# Nanobody variants against HypC/HupF

The target is the bacterial hydrogenase assembly chaperone HypC/HupF: MCLAIPARIVSIEDFLAKVDMMGNERVVGTHLVPDAQVGDYVLVHAGFAIEVVDQRYAEETVELLIEEANAREEL

The starting nanobody, numbered sequentially along its chain, is: EVQLVESGGRLVRTGGSLRLSCAASGRNFSSYGYGWFRQAPGKEREVVAAILVSINKTYHADFVKGRFTISRDNAKNTVYLQMNSLKPEDTAVYYCAAQRIDLESDTLEEYWGQGTQVTVSS

Co-folded model of the target and the binder:
Amino acid sequence: MCLAIPARIVSIEDFLAKVDMMGNERVVGTHLVPDAQVGDYVLVHAGFAIEVVDQRYAEETVELLIEEANAREEL
Amino acid sequence: EVQLVESGGRLVRTGGSLRLSCAASGRNFSSYGYGWFRQAPGKEREVVAAILVSINKTYHADFVKGRFTISRDNAKNTVYLQMNSLKPEDTAVYYCAAQRIDLESDTLEEYWGQGTQVTVSS
């Protein structure tokens, strides 16, 4: 799955951010989004924030990921 | 481990062009994100451009858009910065950096080159 996972930036130091990724705190690189700010929503791929997105998009994407995960567990 | 060696920095005239190279030694070139950074005397280091090699996602700072382009050559394990329409304000030491973050273990790998000087004369 070459999909990016939504996360919210909790803090930033240098070129690293702590993010809330679907309820888990993770460290991600921010070289690709150096203008991102605390509170922004980002898409994360391979340990990097790759794009800033709006909150609605992030929330809808999280809902879809959760629905897909639940569907796979039923199989 | 990854070692990064920058090259290509030199004195050029305003309006000139220059290509910087960042040769990466080590394994798994494609699994790293690479960035070009610069630091002028008395200023903080700033991101110029970045690439996530695995998906070919790039970023260019607004102050270099249309003038600088980051690229890579996977066969040579090398990242490039093509710099066109150079201005005196582009004078700085340019650094290459590589990062890889393992989300499973929260392990950060970060490597920096020693820098290459670019000087743009009036």
């Amino acid at each position: 799955m070459c999909l990016a996972i939504p996360a919210r930036i909790v803090s930033i130091e240098d070129f690293l951010a702590k993010v809330d990724m679907m309820g888990n705190e993770r460290v991600v690189g921010t070289h690709l989004v150096p203008d991102a700010q605390v509170g922004d929503y980002v898409l994360v791929h391979a340990g990097f924030a790759i794009e800033v997105v709006d909150q609605r998009y992030a929330e809808e994407t999280v809902e879809l990921l959760i629905e897909e995960a639940n569907a796979r567990e039923e199989l | 481990e990854v070692q990064l060696v920058e090259s290509g920095g030199r004195l050029v005239r305003t309006g000139g062009s220059l290509r910087l190279s960042c040769a990466a030694s080590g394994r798994n070139f494609s699994s790293y994100g690479y960035g070009w950074f610069r630091q002028a005397p008395g200023k903080e280091r700033e991101v110029v451009a970045a690439i996530l090699v695995s998906i070919n996602k790039t970023y260019h700072a607004d102050f270099v858009k249309g003038r600088f382009t980051i690229s890579r050559d996977n066969a040579k394990n090398t990242v490039y910065l093509q710099m066109n329409s150079l201005k005196p304000e582009d004078t700085a030491v340019y650094y290459c950096a590589a990062q890889r973050i393992d989300l499973e273990s929260d392990t950060l790998e970060e490597y920096w080159g020693q820098g290459t000087q670019v000087t743009v004369s009036s």

All structures and binding outcomes here are computed predictions rather than measurements.

1. Does changing the binder's alanine 50 to arginine and isoleucine 101 to alanine make it bind better? No, it is predicted to bind worse. In the starting design, Ala50 in CDR2 rests against the target's His31 and Leu32, and Ile101 in CDR3 against its Val27, Val28 and Gly47. The variant cannot be placed reliably on the target, so crowding by the long, charged arginine is only a possible explanation.

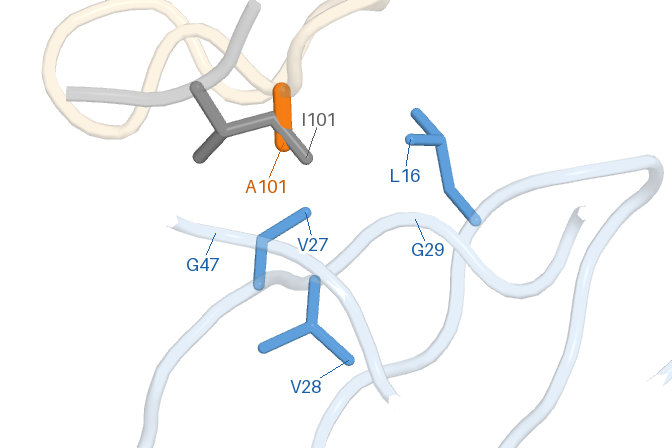
Isoleucine 101 to alanine is shown near target Val27, Val28 and Gly47, with the old side chain gray, the new one orange and target residues blue. Only one of the repeated predictions is pictured each time, with dashes for its possible hydrogen bonds; the text follows the consensus of the predictions, so the two can differ.

2. With alanine 50 changed to threonine and isoleucine 55 to methionine, is the binder stronger or weaker? Weaker, by prediction, so the starting design stays. Ile55 in CDR2 normally lies against the target's His45 and Ile50. No dependable binding arrangement emerges for this variant, but threonine may be too large for the space by target His31, or flexible methionine may fit less snugly than branched isoleucine.

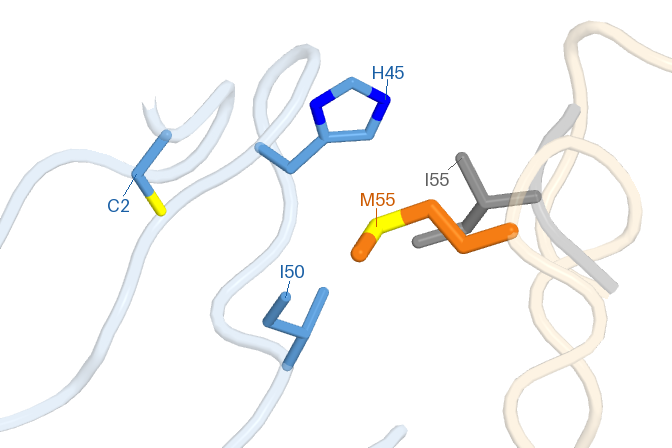
Isoleucine 55 to methionine is shown with target Cys2, His45 and Ile50.

3. Does changing glycine 33 to leucine and serine 54 to glutamate impair binding? No, predicted binding improves greatly. Gly33 in CDR1 hardly reaches the target's Phe48, whereas leucine nestles against that ring and against target His31 and Leu32. In CDR2, Glu54 forms a hydrogen bond to target His45, which serine only grazed. Filling a largely nonpolar gap and adding a polar partner plausibly outweigh the packing lost at binder Phe37, Val47 and Ala50. Both changes carry forward, though their shares of the gain cannot be separated.

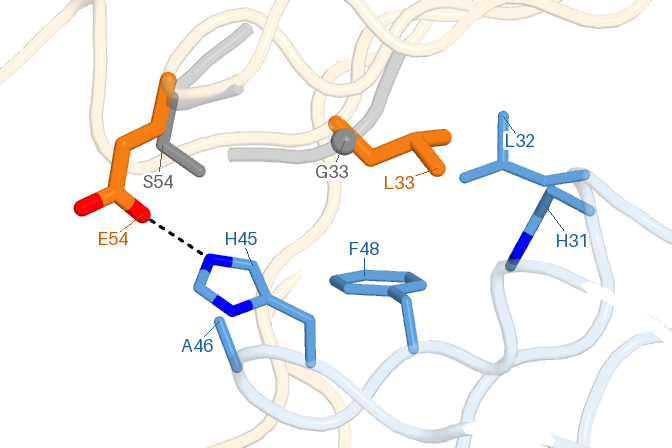
Glycine 33 to leucine and serine 54 to glutamate are shown with target His31, Leu32, His45 and Phe48.

4. Does changing tyrosine 59 to phenylalanine and leucine 103 to tyrosine leave binding as it is? No, predicted binding falls below that of the best design so far. Phe59 in CDR2 keeps tyrosine's contacts with target Leu32 and Pro34. In CDR3, Tyr103 leans on target Arg26, but the backbone hydrogen bond Leu103 made to it disappears, and binder Asp106 loses its hydrogen bond to the backbone of target Val27. Disturbance of this loop may account for the decline.

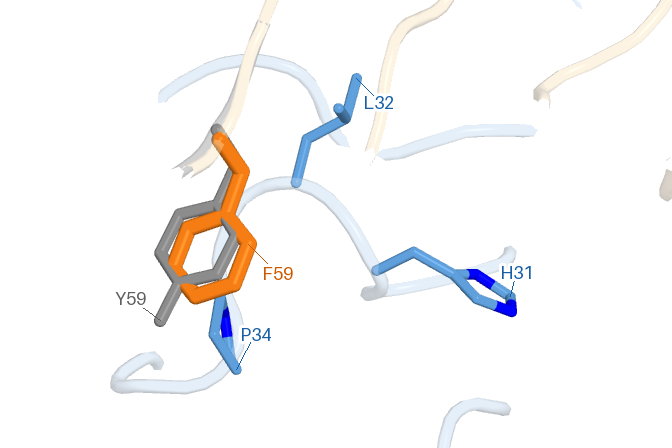
Tyrosine 59 to phenylalanine is shown with target His31, Leu32 and Pro34.

5. What happens to binding when glutamine 99 changes to threonine and isoleucine 101 to serine? It is predicted to go up. Thr99 in CDR3 gives up glutamine's hydrogen bond to target His31 and sits against target Phe48 instead. Ser101 only skims target Ala46, Gly47 and Phe48, where isoleucine pressed on the latter two. These sparser contacts do not readily explain the gain. Both changes join the best design so far.

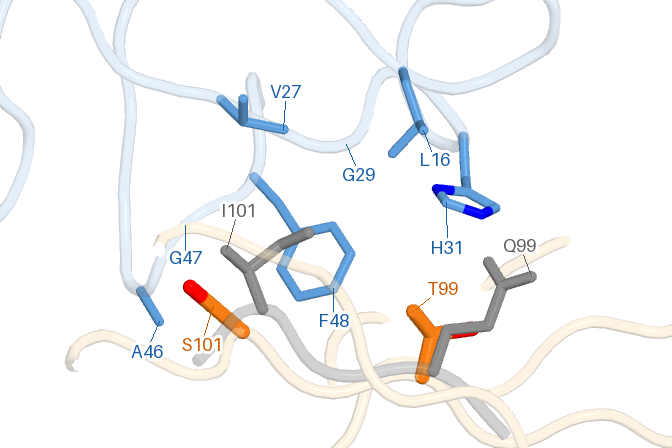
Glutamine 99 to threonine and isoleucine 101 to serine are shown with target His31, Ala46, Gly47 and Phe48.

6. Would changing isoleucine 55 to phenylalanine and aspartate 106 to arginine give a stronger or weaker binder? Much weaker in the prediction, with no trustworthy model of the complex. In the best design so far, Asp106 in CDR3 makes a salt bridge with target Arg26 and a hydrogen bond to the backbone of target Val27. Arginine would bring like charges together there, while phenylalanine may be too bulky beside target His45 and Ile50.

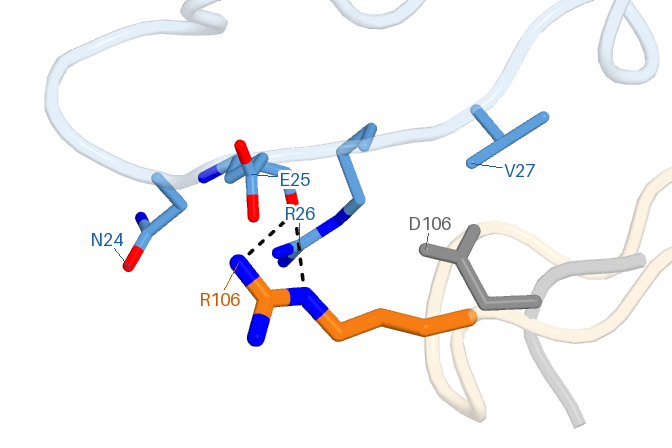
Aspartate 106 to arginine is shown with target Glu25, Arg26 and Val27.

7. Is binding impaired by changing isoleucine 55 to histidine and aspartate 106 to glycine? Yes, predicted binding is badly impaired. The binder's placement is again uncertain, so any explanation rests on the old contacts. Histidine offers target Ile50 a more polar neighbor than isoleucine does, and glycine has no side chain to pair with target Arg26.

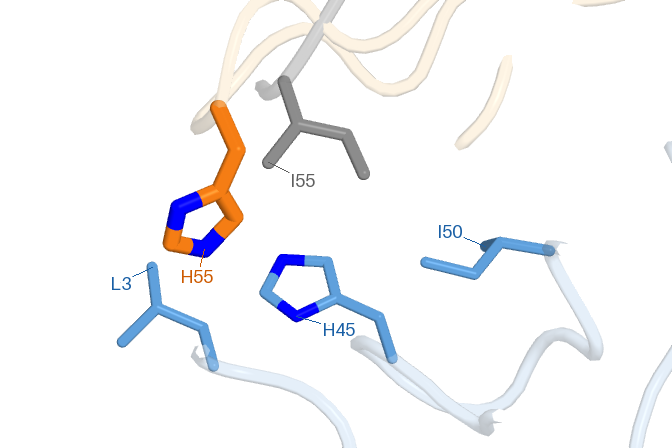
Isoleucine 55 to histidine is shown with target Leu3, His45 and Ile50.

8. Does binding stay the same after changing leucine 52 to phenylalanine and aspartate 106 to glycine? No, it is predicted to drop sharply. Phe52 in CDR2 retains leucine's contacts with target Leu32 and Phe48 and also reaches His45 and Ala46. Gly106, however, loses the salt bridge to target Arg26 and the hydrogen bond to target Val27. The ring's broader contact may fail to repay those losses, or the ring may itself fit poorly.

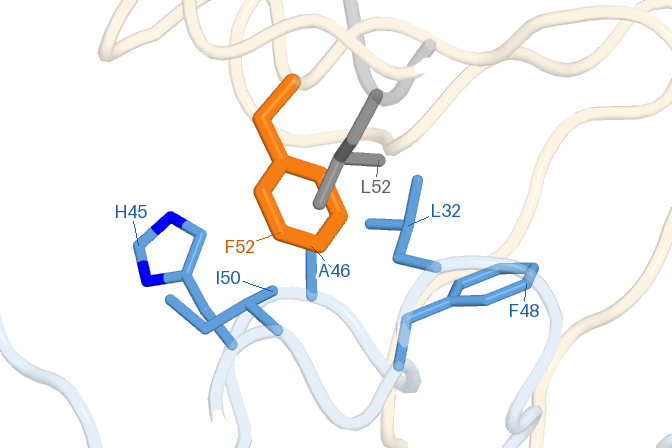
Leucine 52 to phenylalanine is shown with target Leu32, His45, Ala46 and Phe48.

9. How does binding respond to changing leucine 103 to phenylalanine and leucine 108 to aspartate? It is expected to fall a long way. Of these CDR3 residues, Leu103 only brushes target Arg26, while Leu108 makes a hydrophobic contact with target Leu16. The variant has no reliable modelled position, but putting a charged carboxylate against that nonpolar side chain is a plausible cost.

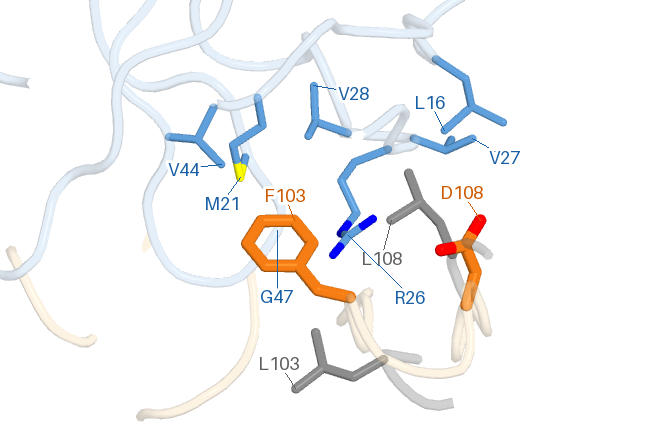
Leucine 103 to phenylalanine and leucine 108 to aspartate are shown with target Leu16, Arg26 and Val27.

10. Which way does affinity shift on changing alanine 50 to valine and leucine 52 to lysine? Steeply downward, by prediction. Val50 keeps contact with target His31 and adds Leu32, but Lys52 lets go of Leu32 and retains only target Phe48. The binder's framework Phe37 also parts from target Phe15. A charge probably suits this hydrophobic patch poorly, and valine may nudge the binder out of place.

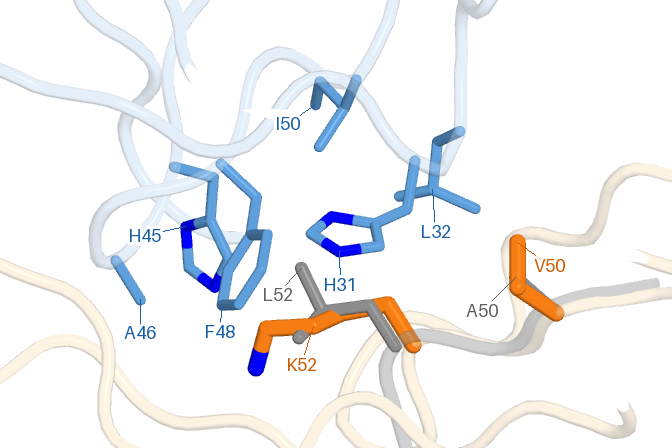
Alanine 50 to valine and leucine 52 to lysine are shown with target His31, Leu32 and Phe48.

11. Does changing threonine 99 to tyrosine and serine 101 to glutamate make the nanobody bind better? Yes, predicted binding goes up. Tyr99 spans target His31 and Phe48, where threonine met only Phe48. Glu101 replaces serine's faint contacts by lying along target Ala46 and Gly47 and forming a salt bridge with Arg26, which binder Asp106 gives up. Binder Leu108 now reaches target Phe48 too. Fuller cover of that ring and the relocated charge pair may both help, and both changes are kept.

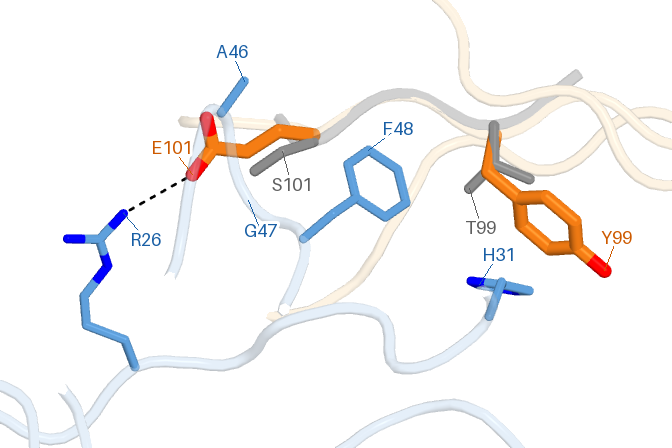
Threonine 99 to tyrosine and serine 101 to glutamate are shown with target Arg26, His31, Ala46, Gly47 and Phe48.

12. If leucine 52 changes to tyrosine and tyrosine 99 to tryptophan, is the result a stronger or weaker binder? It is predicted to be weaker than the best design so far. Both new rings preserve the earlier contacts, with Tyr52 also meeting target His45 and Trp99 adding a hydrogen bond to target His31. Yet binder Glu54 loses its hydrogen bond to His45, which suggests that the extra bulk disrupts a useful neighboring interaction.

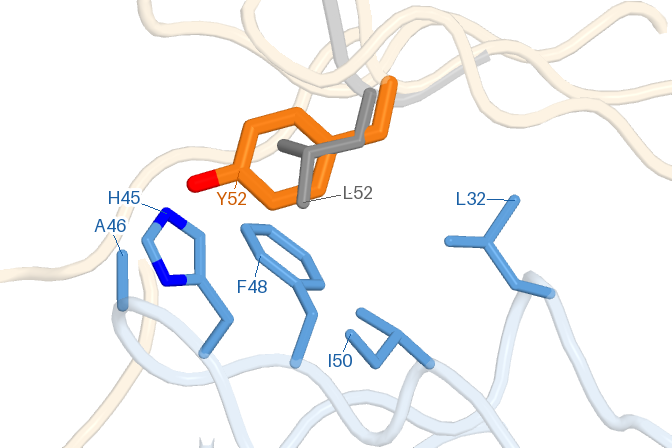
Leucine 52 to tyrosine is shown with target Leu32, His45 and Phe48.

13. Does changing leucine 33 to threonine and tyrosine 99 to lysine harm binding? Yes, predicted binding suffers severely. Leu33 and Tyr99 both cover target His31 and Phe48, with leucine also touching target Leu32. No convincing complex is found for the variant. A shorter polar residue and a charged one would presumably cover this largely nonpolar surface less well.

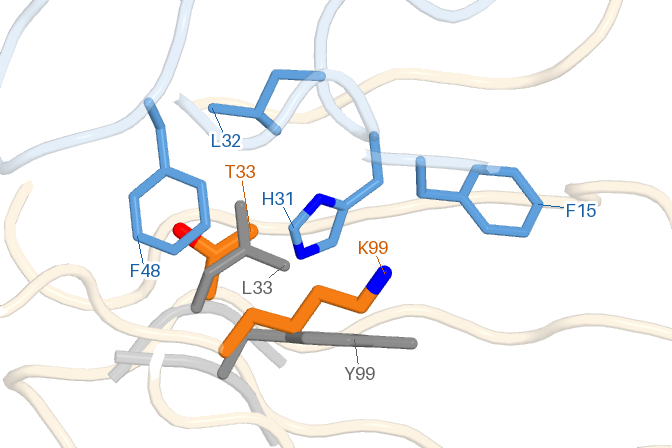
Leucine 33 to threonine and tyrosine 99 to lysine are shown with target His31, Leu32 and Phe48.

14. Is binding unaffected by changing leucine 52 to isoleucine and isoleucine 55 to leucine? No, computed binding goes down a great deal. Ile52 still meets target Leu32 and Phe48, while Leu55 keeps target Cys2 and His45 but loses Ile50. That modest difference hardly explains so large a drop. Since size and hydrophobicity are conserved, side-chain branching seems to matter at one or both positions.

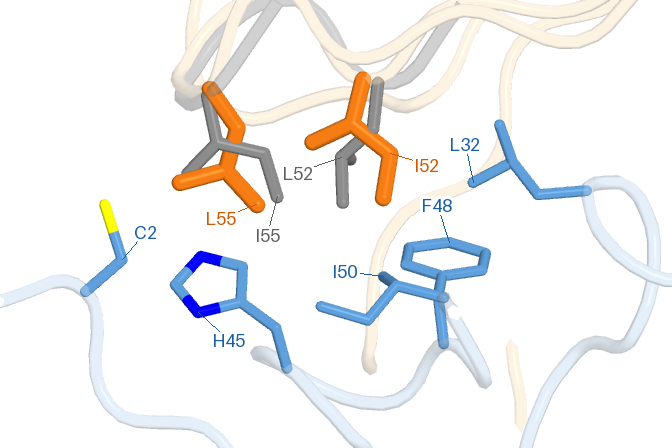
Leucine 52 to isoleucine and isoleucine 55 to leucine are shown with target Cys2, Leu32, His45, Phe48 and Ile50.

15. What becomes of binding in the variant changing tyrosine 99 to arginine and arginine 100 to leucine? It is predicted to decline steeply, and the bound arrangement is uncertain. Arg100 in CDR3 makes only glancing contact with target Phe48, whereas Tyr99 sits against both that residue and target His31. Trading the aromatic ring for a positive charge is the likelier cause, though Arg100 could help shape the loop.

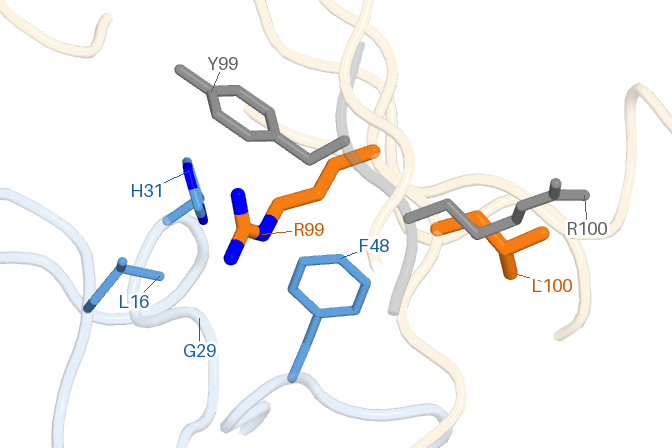
Tyrosine 99 to arginine and arginine 100 to leucine are shown with target Leu16, His31 and Phe48.

16. In which direction does changing glutamate 54 to arginine and leucine 108 to valine move affinity? Far downward, according to the prediction. Arg54 loses the hydrogen bond to target His45 and scarcely engages it or Ala46. The shorter Val108 still touches target Leu16 but no longer reaches Phe48, and binder Glu101 slips off target Ala46. Both the polar and the hydrophobic losses may contribute.

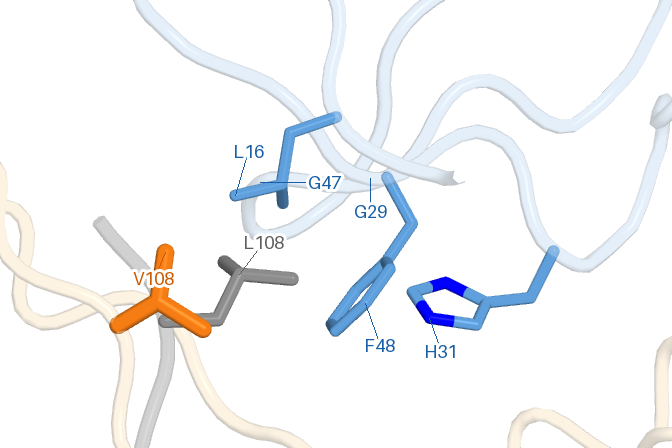
Leucine 108 to valine is shown with target Leu16 and Phe48.

17. Does binding improve on changing lysine 57 to isoleucine and arginine 100 to tryptophan? No, it is predicted to be much worse. Lys57 in CDR2 stretches across target Leu32 and Ile50, whereas isoleucine reaches only Ile50. Trp100, like arginine, stays at the fringe of target Phe48. Binder Asp106 regains contact with target Arg26, but Ile55 and Glu101 separate from target Ile50 and Ala46, respectively. Lysine's long chain may provide packing that a shorter residue cannot.

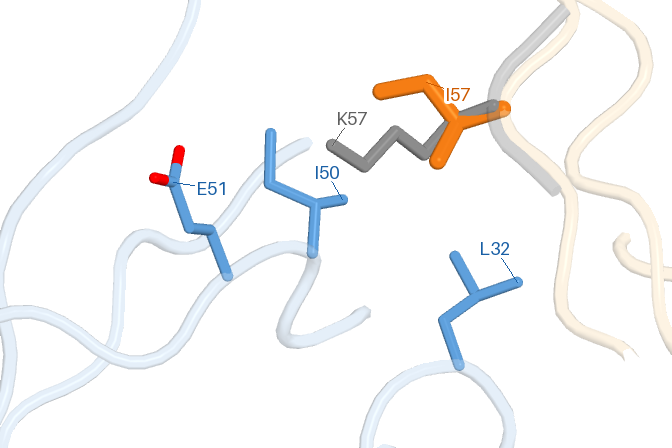
Lysine 57 to isoleucine is shown with target Leu32, Ile50 and Glu51.

18. Does changing tyrosine 99 to histidine and leucine 108 to tyrosine leave binding where it is? No, predicted binding falls heavily. His99 meets target His31 and Phe48 as tyrosine did, but with a smaller, more polar ring. Tyr108 keeps target Leu16 and loses Phe48. Binder Leu103 gains contact with target Gly47, while Glu101 leaves target Ala46. Poorer enclosure of Phe48 is a reasonable explanation.

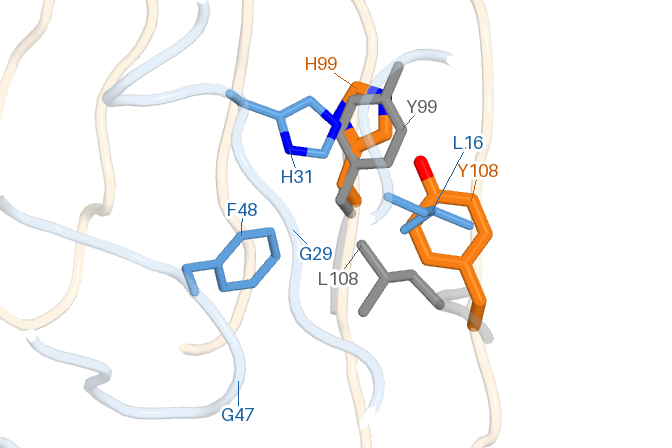
Tyrosine 99 to histidine and leucine 108 to tyrosine are shown with target Leu16, His31 and Phe48.

The best design overall is variant 11, which is predicted to bind far better than the start. It carries glycine 33 to leucine, serine 54 to glutamate, glutamine 99 to tyrosine and isoleucine 101 to glutamate.

Its sequence is: EVQLVESGGRLVRTGGSLRLSCAASGRNFSSYLYGWFRQAPGKEREVVAAILVEINKTYHADFVKGRFTISRDNAKNTVYLQMNSLKPEDTAVYYCAAYREDLESDTLEEYWGQGTQVTVSS

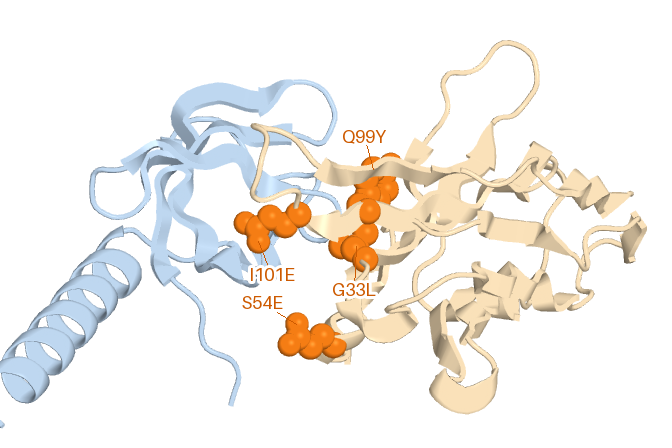
The final complex is shown with the target pale blue, the binder pale orange and the side chains that differ from the start as orange spheres.

What does this target want from a binder? The predictions favor close nonpolar and aromatic cover of its His31, Leu32 and Phe48, supplied by the binder's Leu33, Leu52, Tyr99 and small Ala50. Around that center, they favor Leu108 bridging target Leu16 and Phe48, and branched Ile55 and long Lys57 against target Ile50. Binder Phe37 and Val47 cover target Phe15, and Tyr59 covers target Leu32 and Pro34. The favored polar partners are acidic: Glu54 for target His45, Glu101 for target Arg26, and Asp106 beside target Val27.

The predictions disfavor enlarging binder position 50, changing the shape of 52, 55 or 108, placing charge at 52, 99 or 108, and replacing the acids at 54 or 106. Because the changes come in pairs, these preferences for single positions remain inferences. Added contacts often accompany weaker predicted binding, so the safer guide is a side chain that fits while preserving its neighbors' interactions.